# Antibody variants against a colicin

An aspartate on one helix of the target, a colicin from Pseudomonadota, stood out at the binding site: an arginine and a tyrosine of the starting antibody Fv converged on it.

Target sequence: MKKLPDWLYIWIVKALLGEIYPSIRAIAVGFNAERTLILRYYLDREMEESDRESIDDVIANILANTSSNDEIKNVVDEVFFDLRSFKDLEPLDGFVYLRKEIK

Starting design: VH: EVQLVQSGAEVKKPGASVKVSCKASGYTRRYLTMHWVRQAPGQGLEWIGGILPKIGREFYRRKFQGRVTMTADTSTSTVYMELSSLRSEDTAVYYCARLYVESGDYTDYWGQGTLVTVSS VL: DVQVTQSPSSLSASVGDRVTITCRSSQSLYDSYYGNVLSWYLHKPGKAPQLLIYEVSTRASGVPDRFSGSGSGTDFTLTISSLQPEDFATYYCQQSYTDVWTFGQGTKVEIK

Predicted starting complex, target first:
């Protein structure tokens, strides 16, 4: 599994402050050589407009902090309603958020 | 389906400016860079620059710095490329292009091309 | 700027031939986080360019198996294993390792 650049991981974690809410089960991140950030949300319910608004705010915060040749050139957000166990979820280049699941 | 439709051919005199538009239709992700590439007669492909429309972040090839401006109108899903101080060597077909990424797979979309002719 | 140079500038081939085109970059395109950032495009007169290969060896959506890419660092290769009538075109390598795209000068593949 490819490790995210530390600078990107830090900006994503910072951008998620105040944007995590109960319906989010997991957030996976991919980042490829074309500098496309893939931001994948796994929800415990179907997507609603408020989810899109939150994701837009997260993306805006991430992009506001990049300014070099390592800049993000594209962002693709993906949102899935998915109740499978975390081991069955595709992690891309790694999860940046995992909800504590209560047994 | 994603389509990129460009404005029509232009004929300009040296020293003038040209503004070419590129409108995206169909499903369009909000944070994709739009690139501009040209081909002069008998020449290869030449990248001019790109713009990330949502935030207005622009990337220009150094050769064009100071002569090119890219702008976006997100309400109409349209990107513009303006080239000023035109010279005869700016005669070319100008393309807009976008990489469309779905589930980690790449597809490219190109406009139909806009012929810009610079002649006295 | 990073420069990329193709070889040959042109070639003549017959349907069914194996064709190899090389691309050399003025600096390494390898990054420990991003990998090698090199793409190949096909361009026919009167048509828009078309992405064939990205990230050195990954075929773009809808690109036939006869197209393959390889290489690393500064040296990269596009191979067409069995040339078809629709493959007569000009091919370009393209780097996007920096924040700019740079195209090679092109390789014209002509019918023999």
């Amino acid at each position: 599994m490819k490790k995210l650049p530390d600078w990107l991981y830090i900006w994503i974690v910072k951008a998620l402050l105040g944007e995590i809410y109960p319906s989010i089960r997991a957030i996976a991140v991919g980042f490829n050589a074309e500098r496309t950030l893939i931001l994948r949300y796994y929800l415990d319910r179907e997507m609603e407009e408020s989810d899109r608004e939150s994701i837009d705010d997260v993306i805006a915060n991430i992009l506001a902090n990049t300014s070099s040749n390592d800049e993000i050139k594209n962002v693709v957000d993906e949102v899935f309603f998915d109740l499978r166990s975390f081991k069955d979820l595709e992690p891309l280049d790694g999860f940046v958020y995992l909800r504590k699941e209560i047994k | 389906e994603v389509q990129l439709v460009q404005s029509g051919a232009e004929v300009k005199k040296p020293g003038a400016s040209v503004k070419v538009s590129c409108k995206a239709s169909g499903y369009t992700r909000r944070y994709l860079t739009m690139h501009w590439v040209r081909q002069a007669p008998g020449q290869g492909l030449e990248w001019i620059g790109g713009i990330l429309p949502k935030i207005g972040r622009e990337f220009y090839r150094r050769k064009f710095q100071g002569r090119v401006t890219m702008t976006a109108d997100t309400s109409t899903s349209t990107v513009y490329m303006e080239l000023s101080s035109l010279r005869s060597e700016d005669t070319a077909v100008y393309y807009c292009a976008r990489l469309y990424v779905e589930s980690g797979d790449y597809t490219d979309y190109w406009g139909q091309g806009t012929l810009v002719t610079v002649s006295s | 700027d990073v420069q990329v140079t193709q070889s040959p500038s042109s070639l003549s081939a017959s349907v069914g031939d194996r064709v190899t085109i090389t691309c050399r970059s003025s600096q390494s395109l390898y990054d420990s986080y991003y990998g090698n950032v090199l793409s190949w495009y096909l361009h026919k007169p009167g048509k828009a360019p078309q992405l064939l290969i990205y990230e050195v060896s990954t075929r773009a959506s809808g690109v036939p198996d006869r197209f393959s890419g390889s290489g690393s660092g500064t040296d990269f290769t596009l191979t067409i294993s069995s040339l078809q009538p629709e493959d007569f075109a000009t091919y370009y390598c393209q780097q996007s390792y920096t924040d700019v795209w740079t195209f090679g000068q092109g390789t014209k593949v002509e019918i023999k």

All structures and effects on binding were computed, so they are plausible estimates and not measurements. Antibody residues carry H: (heavy) or L: (light), target residues have no prefix, and numbering is sequential along each chain. Each round altered the best design so far, called the reference.

## Round 1: L:Tyr34 to Phe, L:Ser39 to Leu

These CDR-L1 changes tightened the antibody's predicted hold on the target and were carried forward. Without its hydroxyl, the L:34 ring still lay against Phe31 and Ala33 and also reached Asn32. L:Leu39, like the serine, only grazed Glu34. A less polar surface may have suited this patch, although neither change was tested alone.

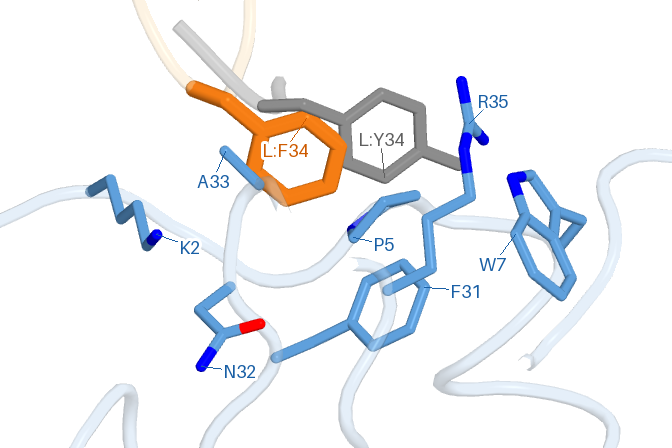
L:Tyr34 to Phe, with the old side chain gray, the new one orange and target residues, including Phe31, Asn32 and Ala33, blue. The close-ups each come from a single predicted structure, whose polar contacts are dashed; the text follows the consensus of the predictions, so the two can differ.

## Round 2: H:Tyr31 to His, H:Arg57 to Leu, H:Val101 to Thr

Placed in the reference, these changes shifted predicted binding unfavorably. In CDR-H1, histidine kept the backbone pairing with Val75 but lost tyrosine's hydrogen bond to Asp56 and its contact with Leu63. In CDR-H2, leucine could not reproduce arginine's bond to the Leu63 backbone. A new hydrogen bond from H:Thr101 in CDR-H3 to Asn32 apparently did not compensate.

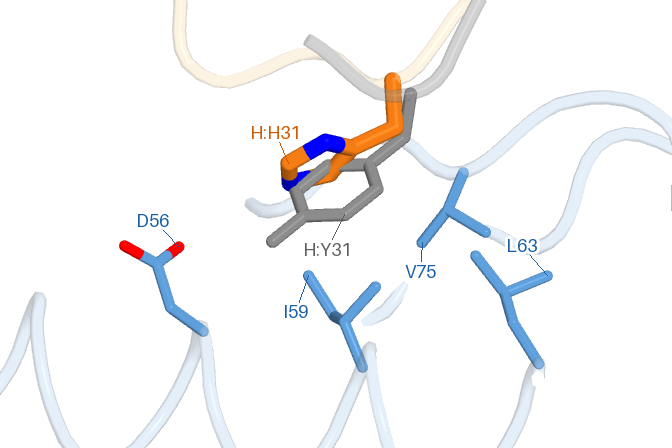
H:Tyr31 to His, with Asp56, Ile59, Leu63 and Val75.

## Round 3: H:Tyr100 to Lys, H:Val101 to Thr

Following these CDR-H3 changes, the modelled complex was less stable. The tyrosine had rested on Val76, whereas lysine found no lasting partner, plausibly because a flexible, charged chain covers a valine poorly. H:Thr101 again bonded to Asn32, while L:Tyr97 lost its backbone bond to Arg35.

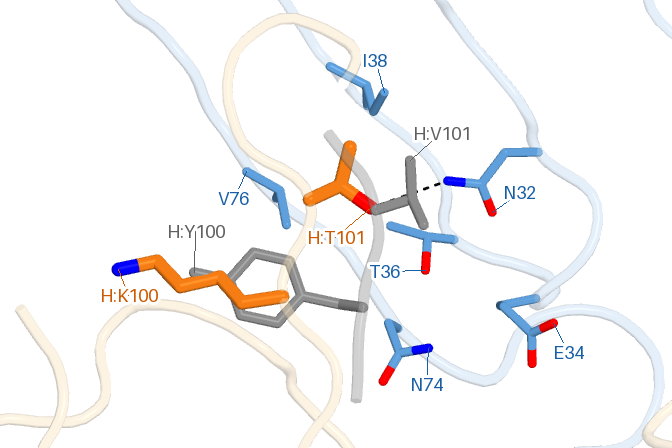
H:Tyr100 to Lys and H:Val101 to Thr, with Asn32 and Val76.

## Round 4: H:Arg29 to Gly, H:Thr33 to Asp

Against the reference, this CDR-H1 variant ranked far lower for predicted binding. It could not be placed reliably, so its contacts were unknown. The arginine had only brushed Val76, but the threonine had hydrogen-bonded to Lys73 and Asn74, making a charge at H:33 the likelier cause.

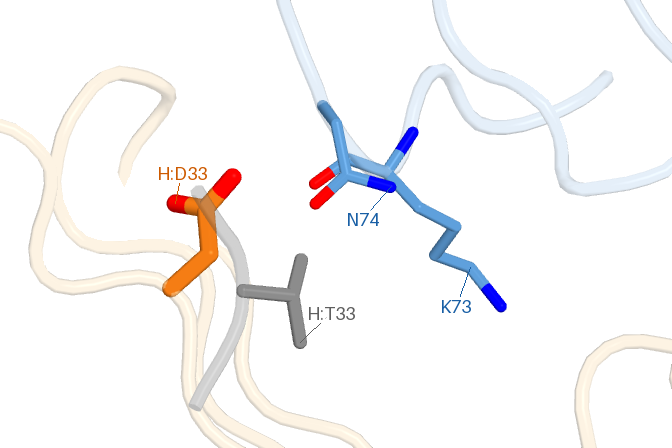
H:Thr33 to Asp, laid onto the earlier design's pose, with Lys73 and Asn74.

## Round 5: H:Val101 to Tyr, L:Tyr33 to Arg

This pair was expected to leave the complex about as strong, and the reference stood. The larger H:Tyr101 reached Ile38 and Val76. In CDR-L1, arginine kept contact with Pro5, lost Leu4 and brought its positive charge near Arg35. Gain and cost may have cancelled.

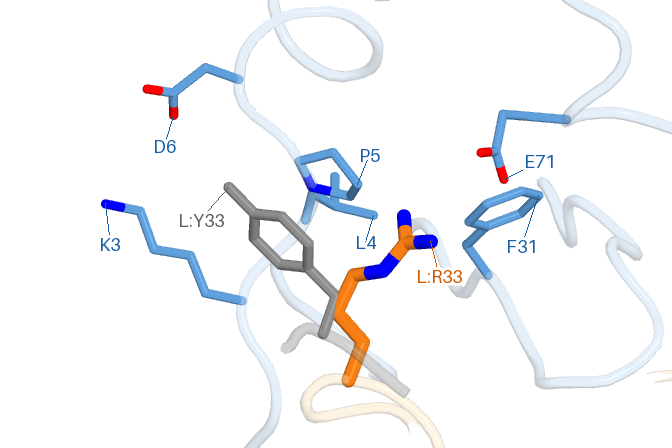
L:Tyr33 to Arg, with Leu4, Pro5 and Phe31.

## Round 6: H:Tyr31 to Arg, H:Phe59 to Glu

These changes left the predicted hold much as it was and were not kept. H:Arg31 retained Ile59 and the Val75 backbone pairing but gave up Asp56 and Leu63. In CDR-H2, glutamate lost a marginal contact with Lys73. New hydrogen bonds elsewhere, including one from the H:Val101 backbone to Thr36, may have offset the losses.

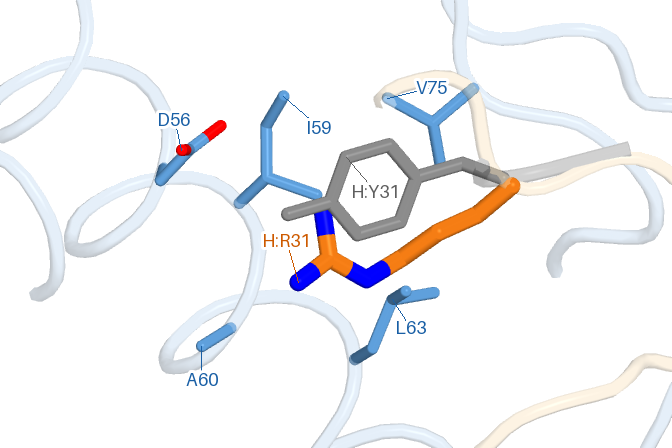
H:Tyr31 to Arg, with Asp56, Ile59, Leu63 and Val75.

## Round 7: H:Tyr31 to Phe, L:Leu39 to Phe

Introduced into the reference, the phenylalanines moved computed binding in an unfavorable direction. H:Phe31 preserved the ring's packing but lacked the hydroxyl that had bonded to Asp56, a possible cost. L:Phe39 still only skimmed Glu34, though its bulk could also have mattered.

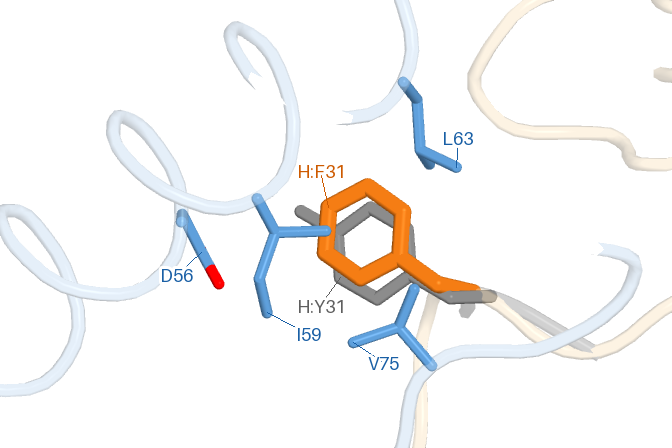
H:Tyr31 to Phe, with Asp56, Ile59, Leu63 and Val75.

## Round 8: H:Thr33 to Leu, L:Tyr97 to Arg

After these changes, the complex was predicted to be less stable. Leucine leaned on Lys73 but lost threonine's hydrogen bonds to that residue's backbone. In CDR-L3, arginine kept the backbone bond to Arg35, so the visible damage lay mainly at H:33.

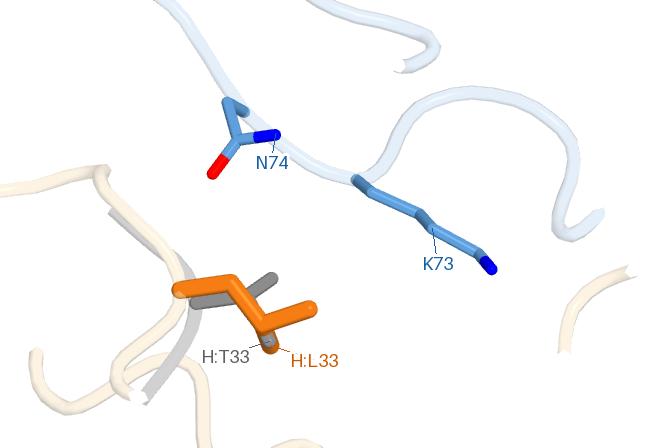
H:Thr33 to Leu, with Lys73 and Asn74.

## Round 9: H:Arg30 to Ile, H:Arg57 to Tyr, H:Leu99 to Phe

This variant ranked far below the reference for predicted binding, and no trustworthy arrangement of the complex emerged. Isoleucine could not form the salt bridge that H:Arg30 had made with Asp56. The other changes removed the arginine bonded to Leu63 and enlarged a CDR-H3 residue beside Asn74. Any of these could have contributed.

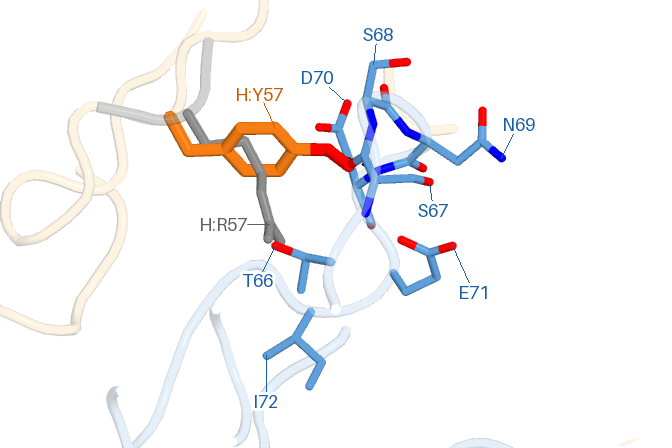
H:Arg57 to Tyr, with Thr66, Ser67 and Asn69.

## Round 10: H:Thr33 to Tyr, H:Arg57 to Lys, H:Glu102 to Gly

These changes were expected to weaken the complex greatly, and the antibody's position became uncertain. Tyrosine may have been too large where threonine had met the Lys73 backbone. Lysine kept the charge at H:57 without arginine's broad hydrogen-bonding group. H:Glu102 had no stable partner, but glycine could have loosened CDR-H3.

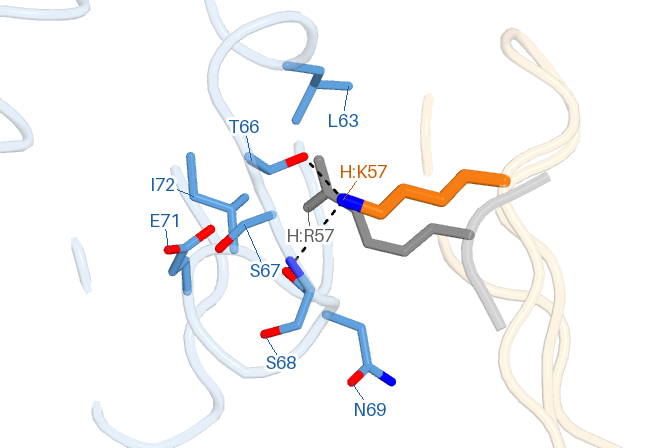
H:Arg57 to Lys, with Leu63, Thr66 and Ser67.

## Round 11: H:Tyr100 to Arg, H:Ser103 to Tyr, L:Thr58 to Asn

This set left the modelled hold looser than the reference's. H:Tyr103 gained packing against Ile38 and Leu92 and a hydrogen bond to Asp93, where serine had merely approached Glu78. However, H:Arg100 lost Val76, as lysine had, which may have outweighed the gain. L:58, in CDR-L2, made no consistent contact before or after.

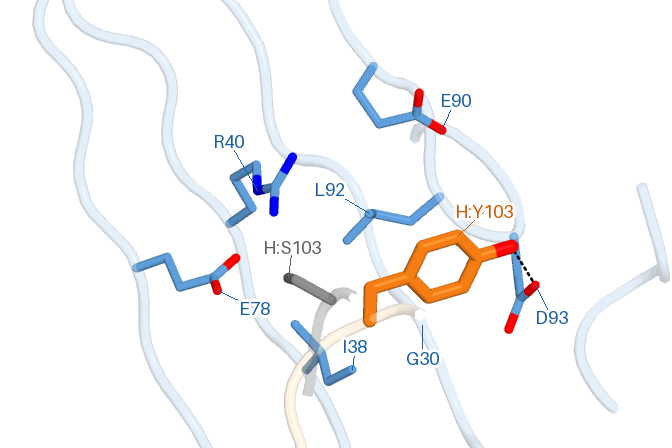
H:Ser103 to Tyr, with Ile38, Leu92 and Asp93.

## Round 12: H:Arg29 to Met, H:Tyr31 to Lys, H:Arg57 to Thr

In the reference, these changes shifted predicted binding sharply for the worse, leaving no dependable structure. H:Arg29 had contributed little contact, but H:Tyr31 and H:Arg57 had both engaged the helix bearing Leu63. Replacing them together may have released it.

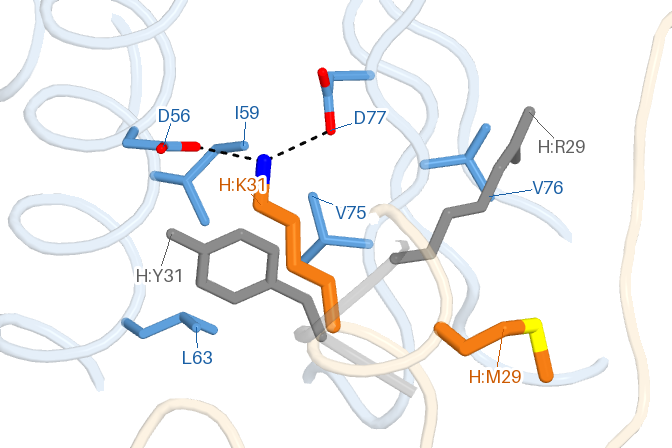
H:Tyr31 to Lys and H:Arg29 to Met, with Asp56, Ile59, Leu63 and Val76.

## Round 13: H:Arg29 to Phe, H:Thr33 to Val, L:Leu39 to Ser

With these changes, the computed complex was far less stable. Valine, similar to threonine in shape but lacking its hydroxyl, touched Lys73 without bonding to its backbone. H:Phe29 found no steady partner, and the restored L:Ser39 remained marginal at Glu34. The missing hydroxyl was a plausible cause, but the contacts did not explain the size of the drop.

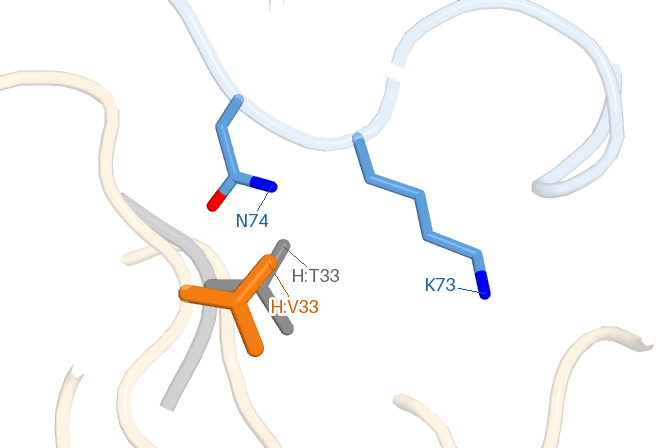
H:Thr33 to Val, with Lys73 and Asn74.

## Round 14: H:Arg29 to Asn, H:Leu52 to Ile, L:Glu55 to Leu

Compared with the reference, this variant ranked higher for predicted binding and replaced it. H:Asn29 made no lasting contact, while H:52 in CDR-H2 switched from Leu63 to Lys73. In CDR-L2, leucine lay against Ala33 as glutamate had, perhaps better matching that nonpolar side chain. H:Val101 and H:Tyr106 also closed on Ala33.

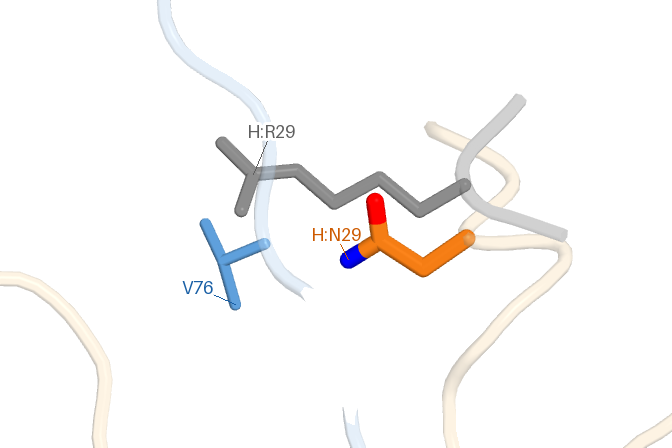
H:Arg29 to Asn, with Val76.

## Round 15: H:Asn29 to Gly, H:Asp108 to Tyr, L:Tyr33 to Lys

These changes were expected to strengthen the complex and were kept. In CDR-H3, H:Tyr108 packed against and hydrogen-bonded to Glu34, which the like-charged aspartate had not engaged. L:Lys33 gave up Lys2 and Pro5, kept Phe31 and formed a salt bridge with Asp93. H:Gly29 stayed out of contact, and its acceptance here pointed to H:Asp33 as the problem in round 4. H:Tyr100 lost its contact with Val76, so that packing was apparently dispensable in this setting.

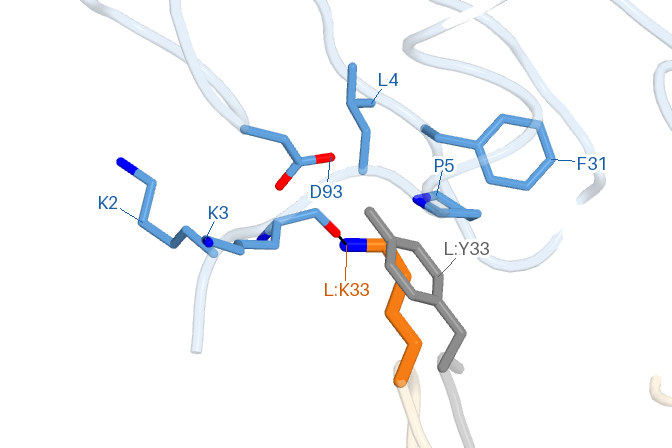
L:Tyr33 to Lys, with Pro5, Phe31 and Asp93.

## The final design

The round 15 variant was the best overall and ranked far above the start for predicted binding, with moderate confidence in its interface. It carried H:Arg29 to Gly, H:Leu52 to Ile, H:Asp108 to Tyr, L:Tyr33 to Lys, L:Tyr34 to Phe, L:Ser39 to Leu and L:Glu55 to Leu.

Final sequence: VH: EVQLVQSGAEVKKPGASVKVSCKASGYTGRYLTMHWVRQAPGQGLEWIGGIIPKIGREFYRRKFQGRVTMTADTSTSTVYMELSSLRSEDTAVYYCARLYVESGDYTYYWGQGTLVTVSS VL: DVQVTQSPSSLSASVGDRVTITCRSSQSLYDSKFGNVLLWYLHKPGKAPQLLIYLVSTRASGVPDRFSGSGSGTDFTLTISSLQPEDFATYYCQQSYTDVWTFGQGTKVEIK

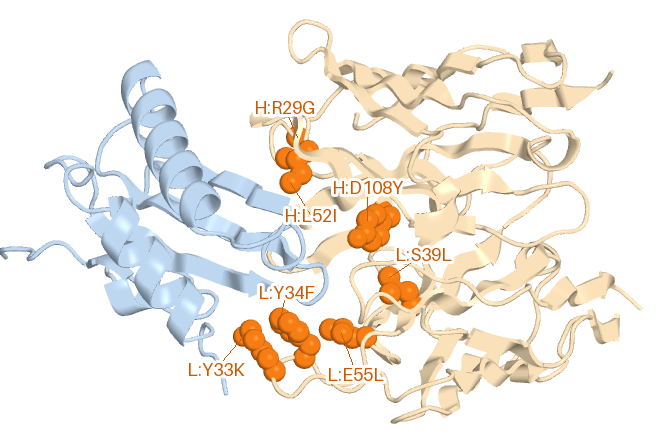
The final complex, with the target pale blue, the antibody pale orange and side chains that differ from the start as orange spheres.

## What this target wants from a binder

Because changes always came in groups, preferences at single positions remained inferences. The predictions favored a heavy-chain core of H:Arg30 paired with Asp56 and Asp77, H:Tyr31 against Asp56, Ile59 and Val75, a small hydroxyl-bearing H:Thr33 at the Lys73 backbone, and H:Arg57 donating hydrogen bonds near Leu63 and Thr66. Around that core, they favored nonpolar residues at L:34 and L:55 over Ala33, leucine at L:39, isoleucine at H:52, tyrosine at H:108 for Glu34 and lysine at L:33 for Asp93. H:29 needed no side chain.

The predictions disfavored every variant that replaced H:Thr33 or H:Arg57, or put a positive charge at H:100. Among replacements of H:Tyr31, only arginine appeared in a variant that held level. Added CDR-H3 contacts at H:101 or H:103 did not rescue variants that gave up established ones.